The target was immunity protein 27 of a bacterial polymorphic toxin system.

Target sequence: MNSNMIDHSEVEIAGRWIEADGKIRPDEACHRIEQLTEKHLTQIVNSPIGGDWEILYRDPSDGRYWEKTYPQGEMQGGGPPCLRAIDIAEARSKYDVAGS

Starting nanobody, numbered sequentially along the chain: EVQLQASGGGLVQAGGSLRLSCAASGSTISKYGMAWYRQSPGKERELVAKSFGGRTYYADSVKGRFTISNDAAKNTVDLQMNSLKPEDTAVYYCNAWRPGGPASIYSENDVWGQGTQVTVSS

The predicted pose of the binder on its target:
Amino acid sequence: MNSNMIDHSEVEIAGRWIEADGKIRPDEACHRIEQLTEKHLTQIVNSPIGGDWEILYRDPSDGRYWEKTYPQGEMQGGGPPCLRAIDIAEARSKYDVAGS
Amino acid sequence: EVQLQASGGGLVQAGGSLRLSCAASGSTISKYGMAWYRQSPGKERELVAKSFGGRTYYADSVKGRFTISNDAAKNTVDLQMNSLKPEDTAVYYCNAWRPGGPASIYSENDVWGQGTQVTVSS
């Protein structure tokens, strides 16, 4: 499976930090989120309130909107990322301050 | 290479207010979580407040009295301290971190400002 692709049925990719060999490490989902946001998804805009903590992307292959957030952002290092599909109404409301 | 400078400390009577300000240079605070910590003599440094991604978190001892706020246009994070008590006397430090992988847990490269002294007299 090409980790740079998102299946149409997927709606959420939630990263986790796991303990291995006495260290905290990203899981496979964390790595996949970073690859998708770097190499596949198109970055649209950061949240006007959340800045780099909440970023909107668009999947050019199917047009879906995705947001990258940090549900445990209070952790040192920001915690693991989460990538969640959102509909266009939510994307416009949260990220497009000029949309009407 | 963000740099932080805290200011606004001083001497205040119990029940009074102070506003601390942490100015960032070299980068924008929108890339960072921002926090205030304090350390009293003979005690360990403790978290006071955090601000990240539009969300805030407060230590129980200051909840309802202190307010952290970010101003991306001014590139500052402020701590409004109301209803001050003698036990709030401490050196206050601002701190910045950003979203990163778990490697940042093992880094000692968190960005810290110099402390500013707050003294609350009875």

All structures and outcomes here were computed, and none was measured at the bench.

## Trial 1: S30R

The predicted binding call for S30R was essentially no change. In the binder's CDR1, S30 had only grazed target G51, D52 and W53, and arginine found no lasting partner. Binder P102 also lost contact with target R25, at no evident cost. The starting design remained the reference, meaning the best design so far.

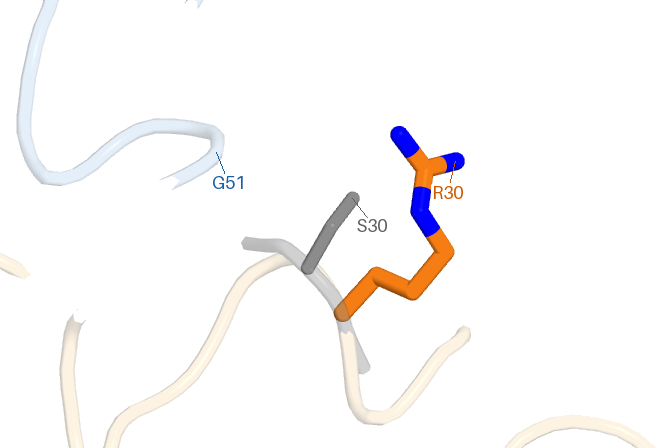
S30R near target G51, with the old side chain in gray, the new one in orange and target residues in blue. Only one of the repeated predictions is pictured each time, with dashes for its possible hydrogen bonds; only those that persist from model to model count as bonds in the text.

## Trial 2: P99Y

With P99Y, the binder was predicted to hold the target less firmly. P99 in CDR3 had rested against target W53 and Y70. Tyrosine kept both, leaned on target D52 and hydrogen-bonded to its backbone, while binder D110 gained a hydrogen bond to target Q76. These extra contacts did not explain the loss, though proline's compact, rigid ring may have helped shape the loop. P99 stayed.

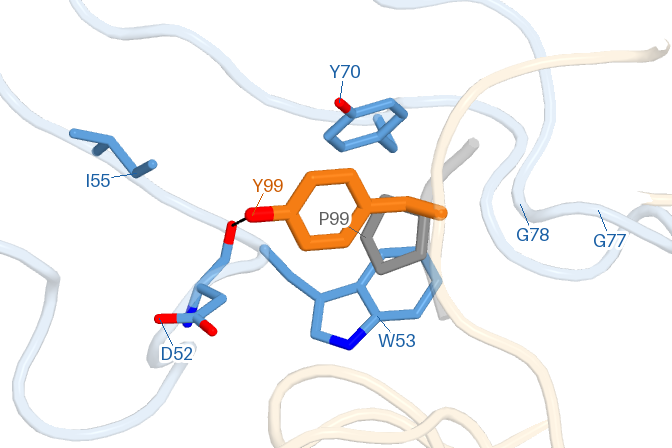
P99Y among target D52, W53, Y70 and G77.

## Trial 3: Y32R, G33H and F52L

Let's talk about Y32R, G33H and F52L. Together they badly hurt predicted binding and were dropped. Binder Y32 and G33 in CDR1 had brushed target W53, while F52 in CDR2 lay against target W53, G73 and E74. The variant could not be placed reliably on the target, so there were no new contacts to read, and no single substitution could be blamed.

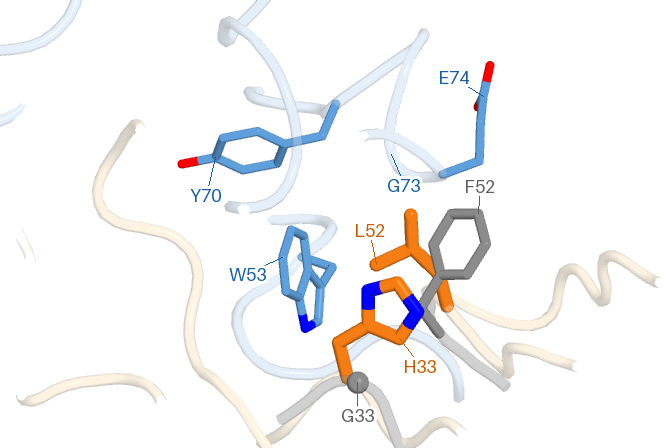
F52L and G33H with target W53, Y70, G73 and E74.

## Trial 4: P102W, S104Q and S107D

After P102W, S104Q and S107D, all in CDR3, the modelled complex stayed about as stable as before. Binder P102 had touched target W17, I24, R25 and P26, whereas tryptophan lay against P26 and H31. Binder Q104 and D107 made no persistent contact, and P99 picked up target D52. Gains and losses may have cancelled, and the reference was unchanged.

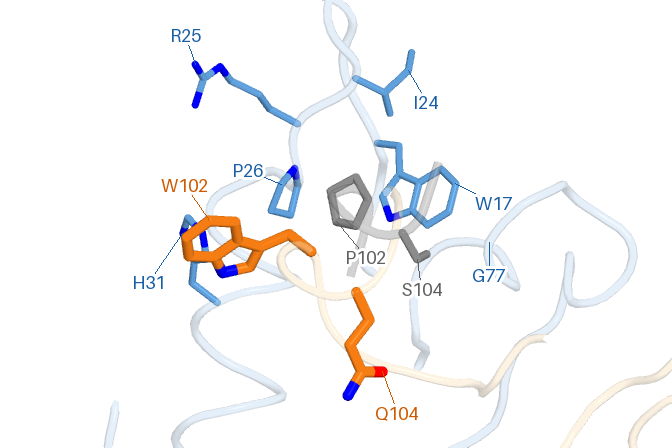
P102W and S104Q with target W17, I24, R25, P26 and H31.

## Trial 5: W97Y

It seemed that W97Y, placed in the reference, favored predicted binding. At this CDR3 position, tyrosine preserved the packing against target W53 and the hydrogen bond to the backbone of target G73, but gave up target G77.

Around it, binder R98 formed a salt bridge with target D52, binder G101 made a backbone hydrogen bond with target G77, and binder K50 settled against target E74. In this background, the smaller ring may have let its neighbors seat better. W97Y was carried forward.

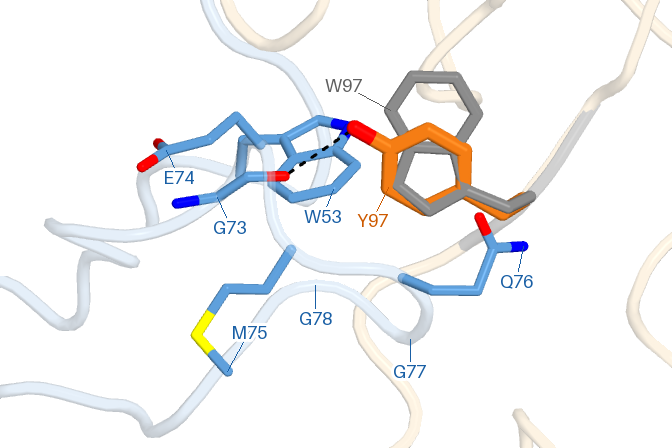
W97Y beside target W53 and the stretch from G73 to G78.

## Trial 6: G54R

For the G54R variant, expected binding was weaker than the reference's. Binder G54 in CDR2 had just skimmed target I49. Arginine lay along target I49, E54 and K94, forming a salt bridge with E54 and a hydrogen bond to the K94 backbone, and binder R55 gained contact with target P71.

However, the new positive charge sat close to that of target K94. That repulsion, or the loss of glycine's flexibility, may have outweighed the additions. The glycine was kept.

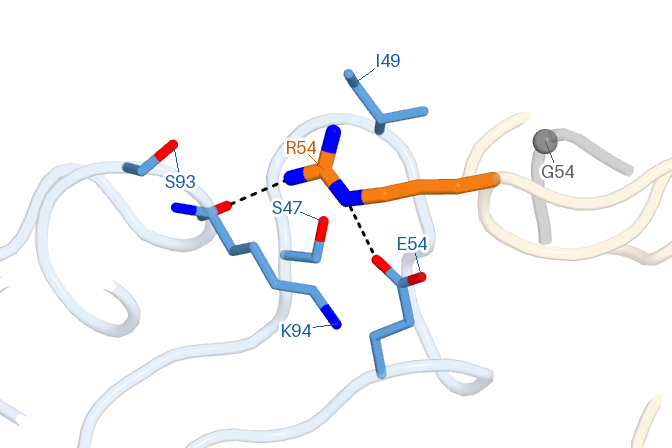
G54R with target I49, E54 and K94.

## Trial 7: G101L

The computed binding call for G101L was a loss. Binder G101 in CDR3 had shared a backbone hydrogen bond with target G77, while leucine only brushed target W17 and G77. A new contact between binder Y97 and target G77 did not compensate. The loop probably preferred a shape that glycine adopts more easily, and the reference stood.

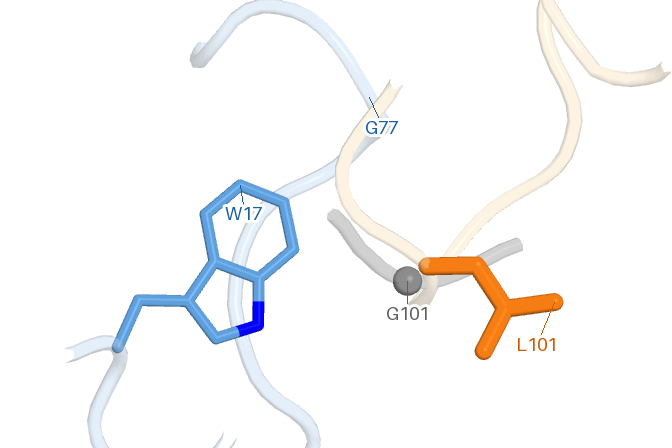
G101L near target W17 and G77.

## Trial 8: P99W

With P99W, the modelled binder gripped the target less firmly. Tryptophan kept proline's contact with target Y70 but lost target W53. The salt bridge from binder R98 to target D52 disappeared, as did the bond from binder G101 to target G77. Together with P99Y, this suggested that large aromatics were poor replacements for proline here, so it was retained.

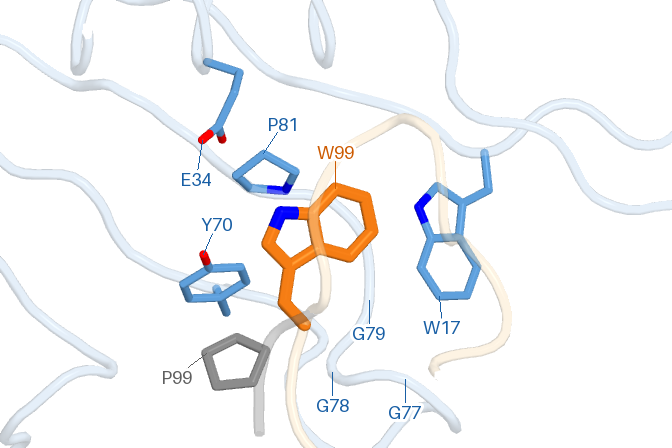
P99W with target W17, E34, Y70 and G77.

## Trial 9: F52L, G54R and G101R

Consider F52L, G54R and G101R together. They sharply reduced predicted binding and were discarded. In the reference, binder F52 met target W53, G73 and E74, binder G54 grazed target I49, and binder G101 bonded to target G77. No trustworthy arrangement emerged for the variant. Replacing either glycine had already been costly, but this trial could not apportion the damage.

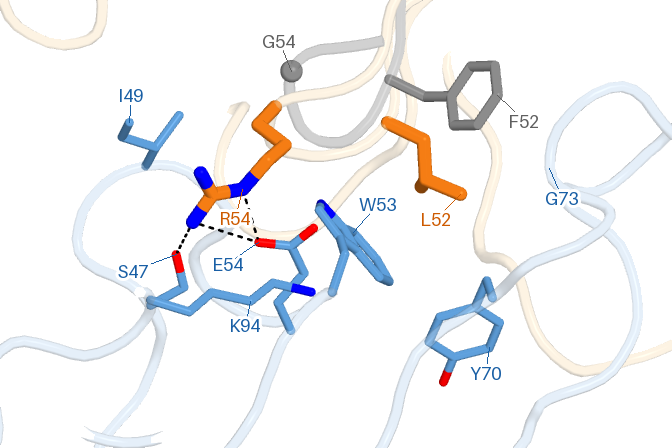
F52L and G54R with target I49, W53, E54, G73 and K94.

## Trial 10: R55F

Owing to R55F, the predicted complex weakened greatly. Binder R55 in CDR2 had hydrogen-bonded to the backbone of target Y70. Phenylalanine, whose side chain has no hydrogen-bond donor, made only a glancing contact with target E54, and the bond between binder G101 and target G77 also went. The arginine appeared to be an important polar anchor and stayed in place.

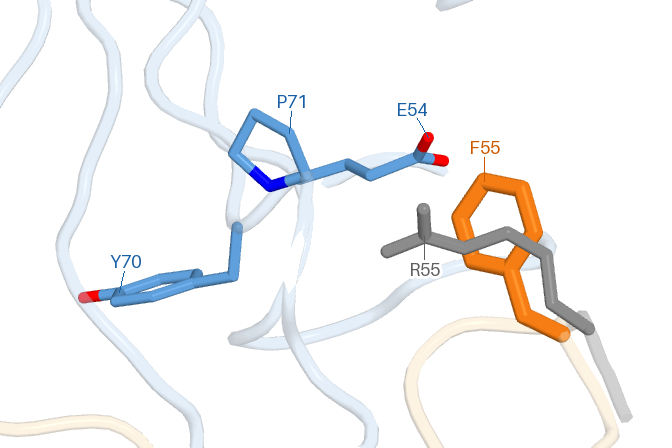
R55F near target E54, Y70 and P71.

## Trial 11: S30G

Placed in the reference, S30G appeared favorable to computed binding. Binder S30 had no consistent partner in this background, whereas glycine formed a backbone-to-backbone hydrogen bond with target D52. Since neither serine nor arginine had engaged the target firmly, the benefit plausibly came from letting the CDR1 main chain approach. The reference now carried S30G and W97Y.

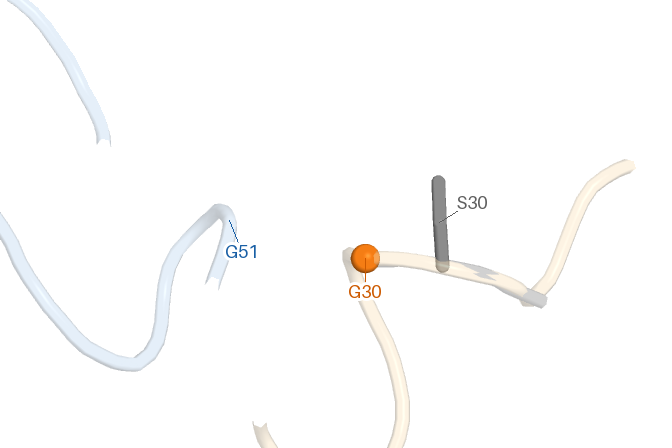
S30G next to target G51.

## Trial 12: Y97W

For the Y97W reversion, binding was expected to be weaker than the reference's. Both rings met target W53 and hydrogen-bonded to the backbone of target G73, so the differences lay elsewhere. Binder R98 lost its salt bridge with target D52 and binder Y57 left target E74, while binder D110 gained target Q76. This again suggested that position 97 acted through its neighbors. Y97 stayed in the reference.

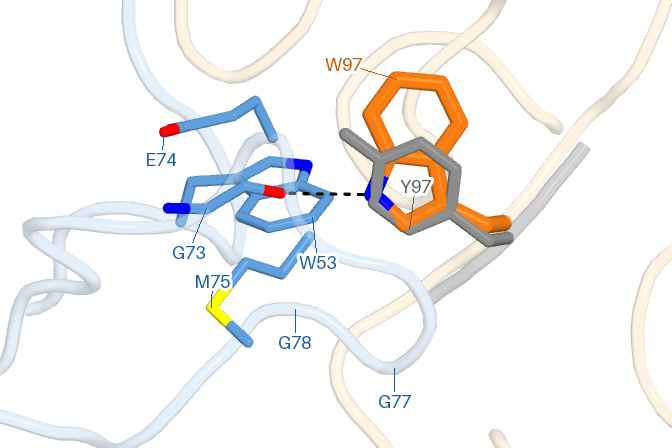
Y97W with target W53, G73, E74 and G77.

## Trial 13: F52L, Y97W and A103S

The predicted binding call for F52L, Y97W and A103S together was a gain. Binder L52 kept target W53 and G73 but released E74. Binder W97 lay against target W53 and G77, and its hydrogen bond went to the backbone of G77, where tyrosine's had gone to G73. Binder S103, like the alanine before it, had no stable contact.

Binder K50 gained hydrogen bonds to the backbones of target G73 and M75, and binder Y57 reached G73. Meanwhile, binder G100 and G101 lost their bonds to target G77, and binder P102 left target W17.

Y97W alone had just been unfavorable, so context mattered. Perhaps the smaller leucine made room for tryptophan and lysine to rearrange, but the effects of F52L and A103S were not separated. All three substitutions entered the reference.

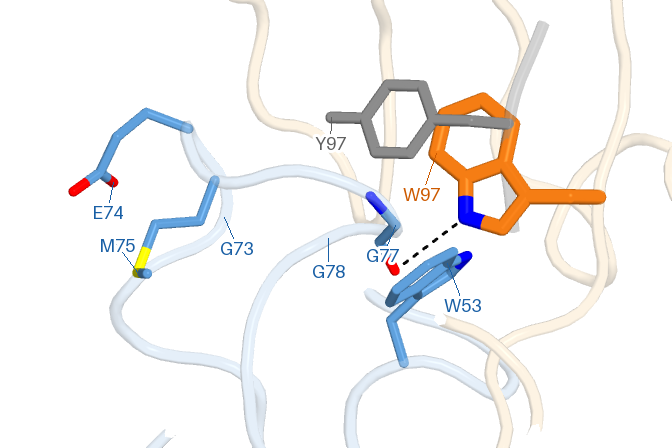
Y97W alongside target W53, G73, M75 and G77.

## Trial 14: G101R

With G101R, the binder was predicted to hold the target far less firmly. Binder G101 now only skimmed target E34, and arginine merely grazed target W17 and G77. Binder P102 traded target H31 for W17. Because glycine's hydrogen bond was already absent, the large loss pointed toward loop shape or crowding. The substitution was rejected.

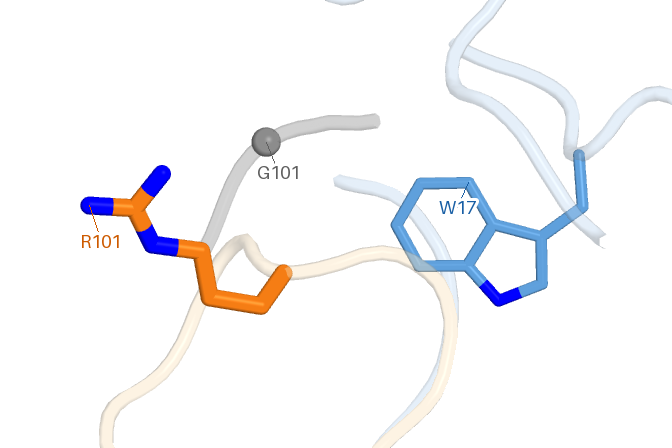
G101R near target W17, with the old binder overlaid on the new pose.

## Trial 15: Y32S

Let's look at Y32S. It hurt predicted binding and was not kept. Both residues touched target W53 only lightly, but with serine, binder G30 lost its backbone bond to target D52. New contacts from binder I105 to target Q76 and binder E108 to target G77 did not make up for it. The tyrosine ring may have braced CDR1.

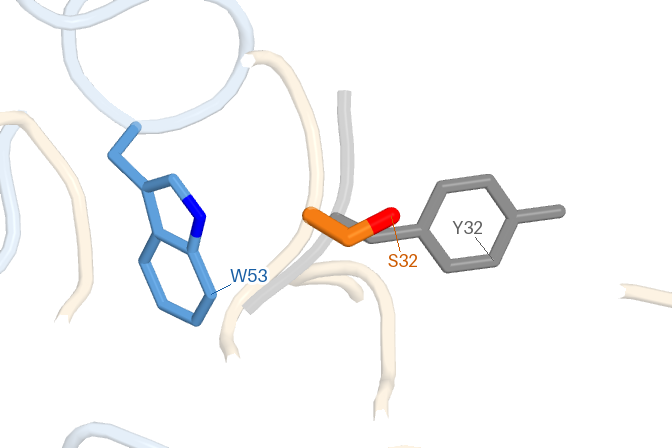
Y32S beside target W53.

## Trial 16: Y57E

Owing to Y57E, the modelled complex became much weaker. Binder Y57 in CDR2 had covered target G73 and E74, while glutamate found no steady partner and the binder shifted position. Binder K50 lost its bonds to target G73 and M75, and binder R55 its bond to target Y70, although binder W97 picked up target G73 and E74. Removing a flat ring and putting a negative charge near target E74 probably both contributed. The reference was retained.

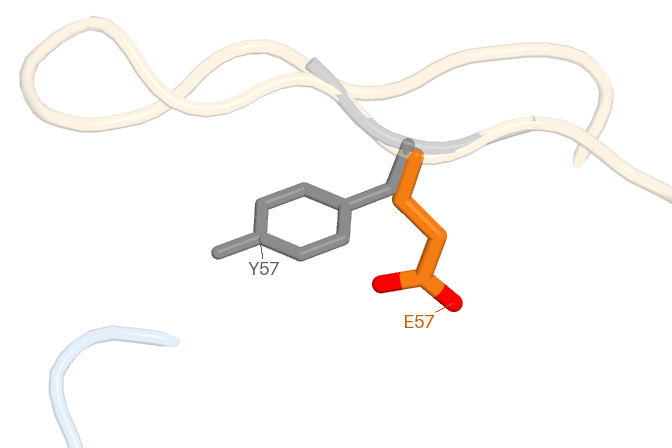
Y57E with the old binder overlaid on the new pose and no target residue close enough to draw.

## The best design and what it taught

The best design came from trial 13 and was predicted to bind far better than the start, with moderate confidence in its interface. It carried S30G, F52L and A103S, with position 97 back at the original tryptophan.

Final sequence: EVQLQASGGGLVQAGGSLRLSCAASGSTIGKYGMAWYRQSPGKERELVAKSLGGRTYYADSVKGRFTISNDAAKNTVDLQMNSLKPEDTAVYYCNAWRPGGPSSIYSENDVWGQGTQVTVSS

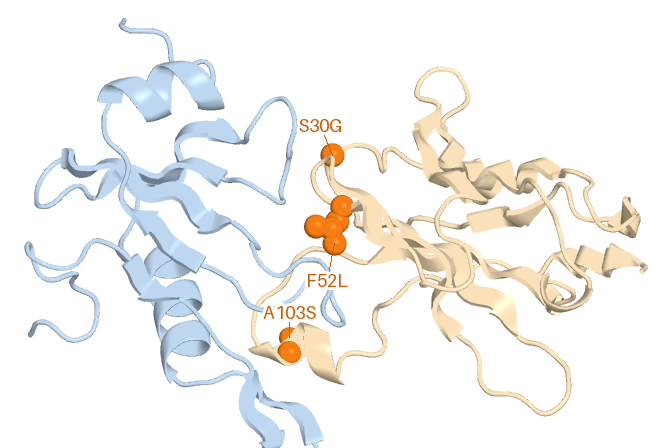
The whole final complex, with the target in pale blue, the binder in pale orange and side chains differing from the start as orange spheres.

The predictions favored a binder that surrounded target W53 with nonpolar side chains, here L52, W97 and P99, and hydrogen-bonded to the target backbone between Y70 and G77. Binder K50 and R55 supplied long donors for that job, and Y57 an aromatic face over target G73 and E74. Binder position 97 suited a hydrogen-bonding aromatic, with the better ring depending on its surroundings. Target D52 was held by the backbone of binder G30 and the positive charge of R98. Binder P102 and I105 added nonpolar contacts around target W17, I24 and P26, and binder Y106 bonded to the I24 backbone.

The predictions also favored keeping the binder's glycines at 54 and 101 and its tyrosine at 32, despite their light contact. They disfavored large aromatics at 99, phenylalanine at 55, and charges placed near like charges on the target, such as arginine by K94 or glutamate by E74.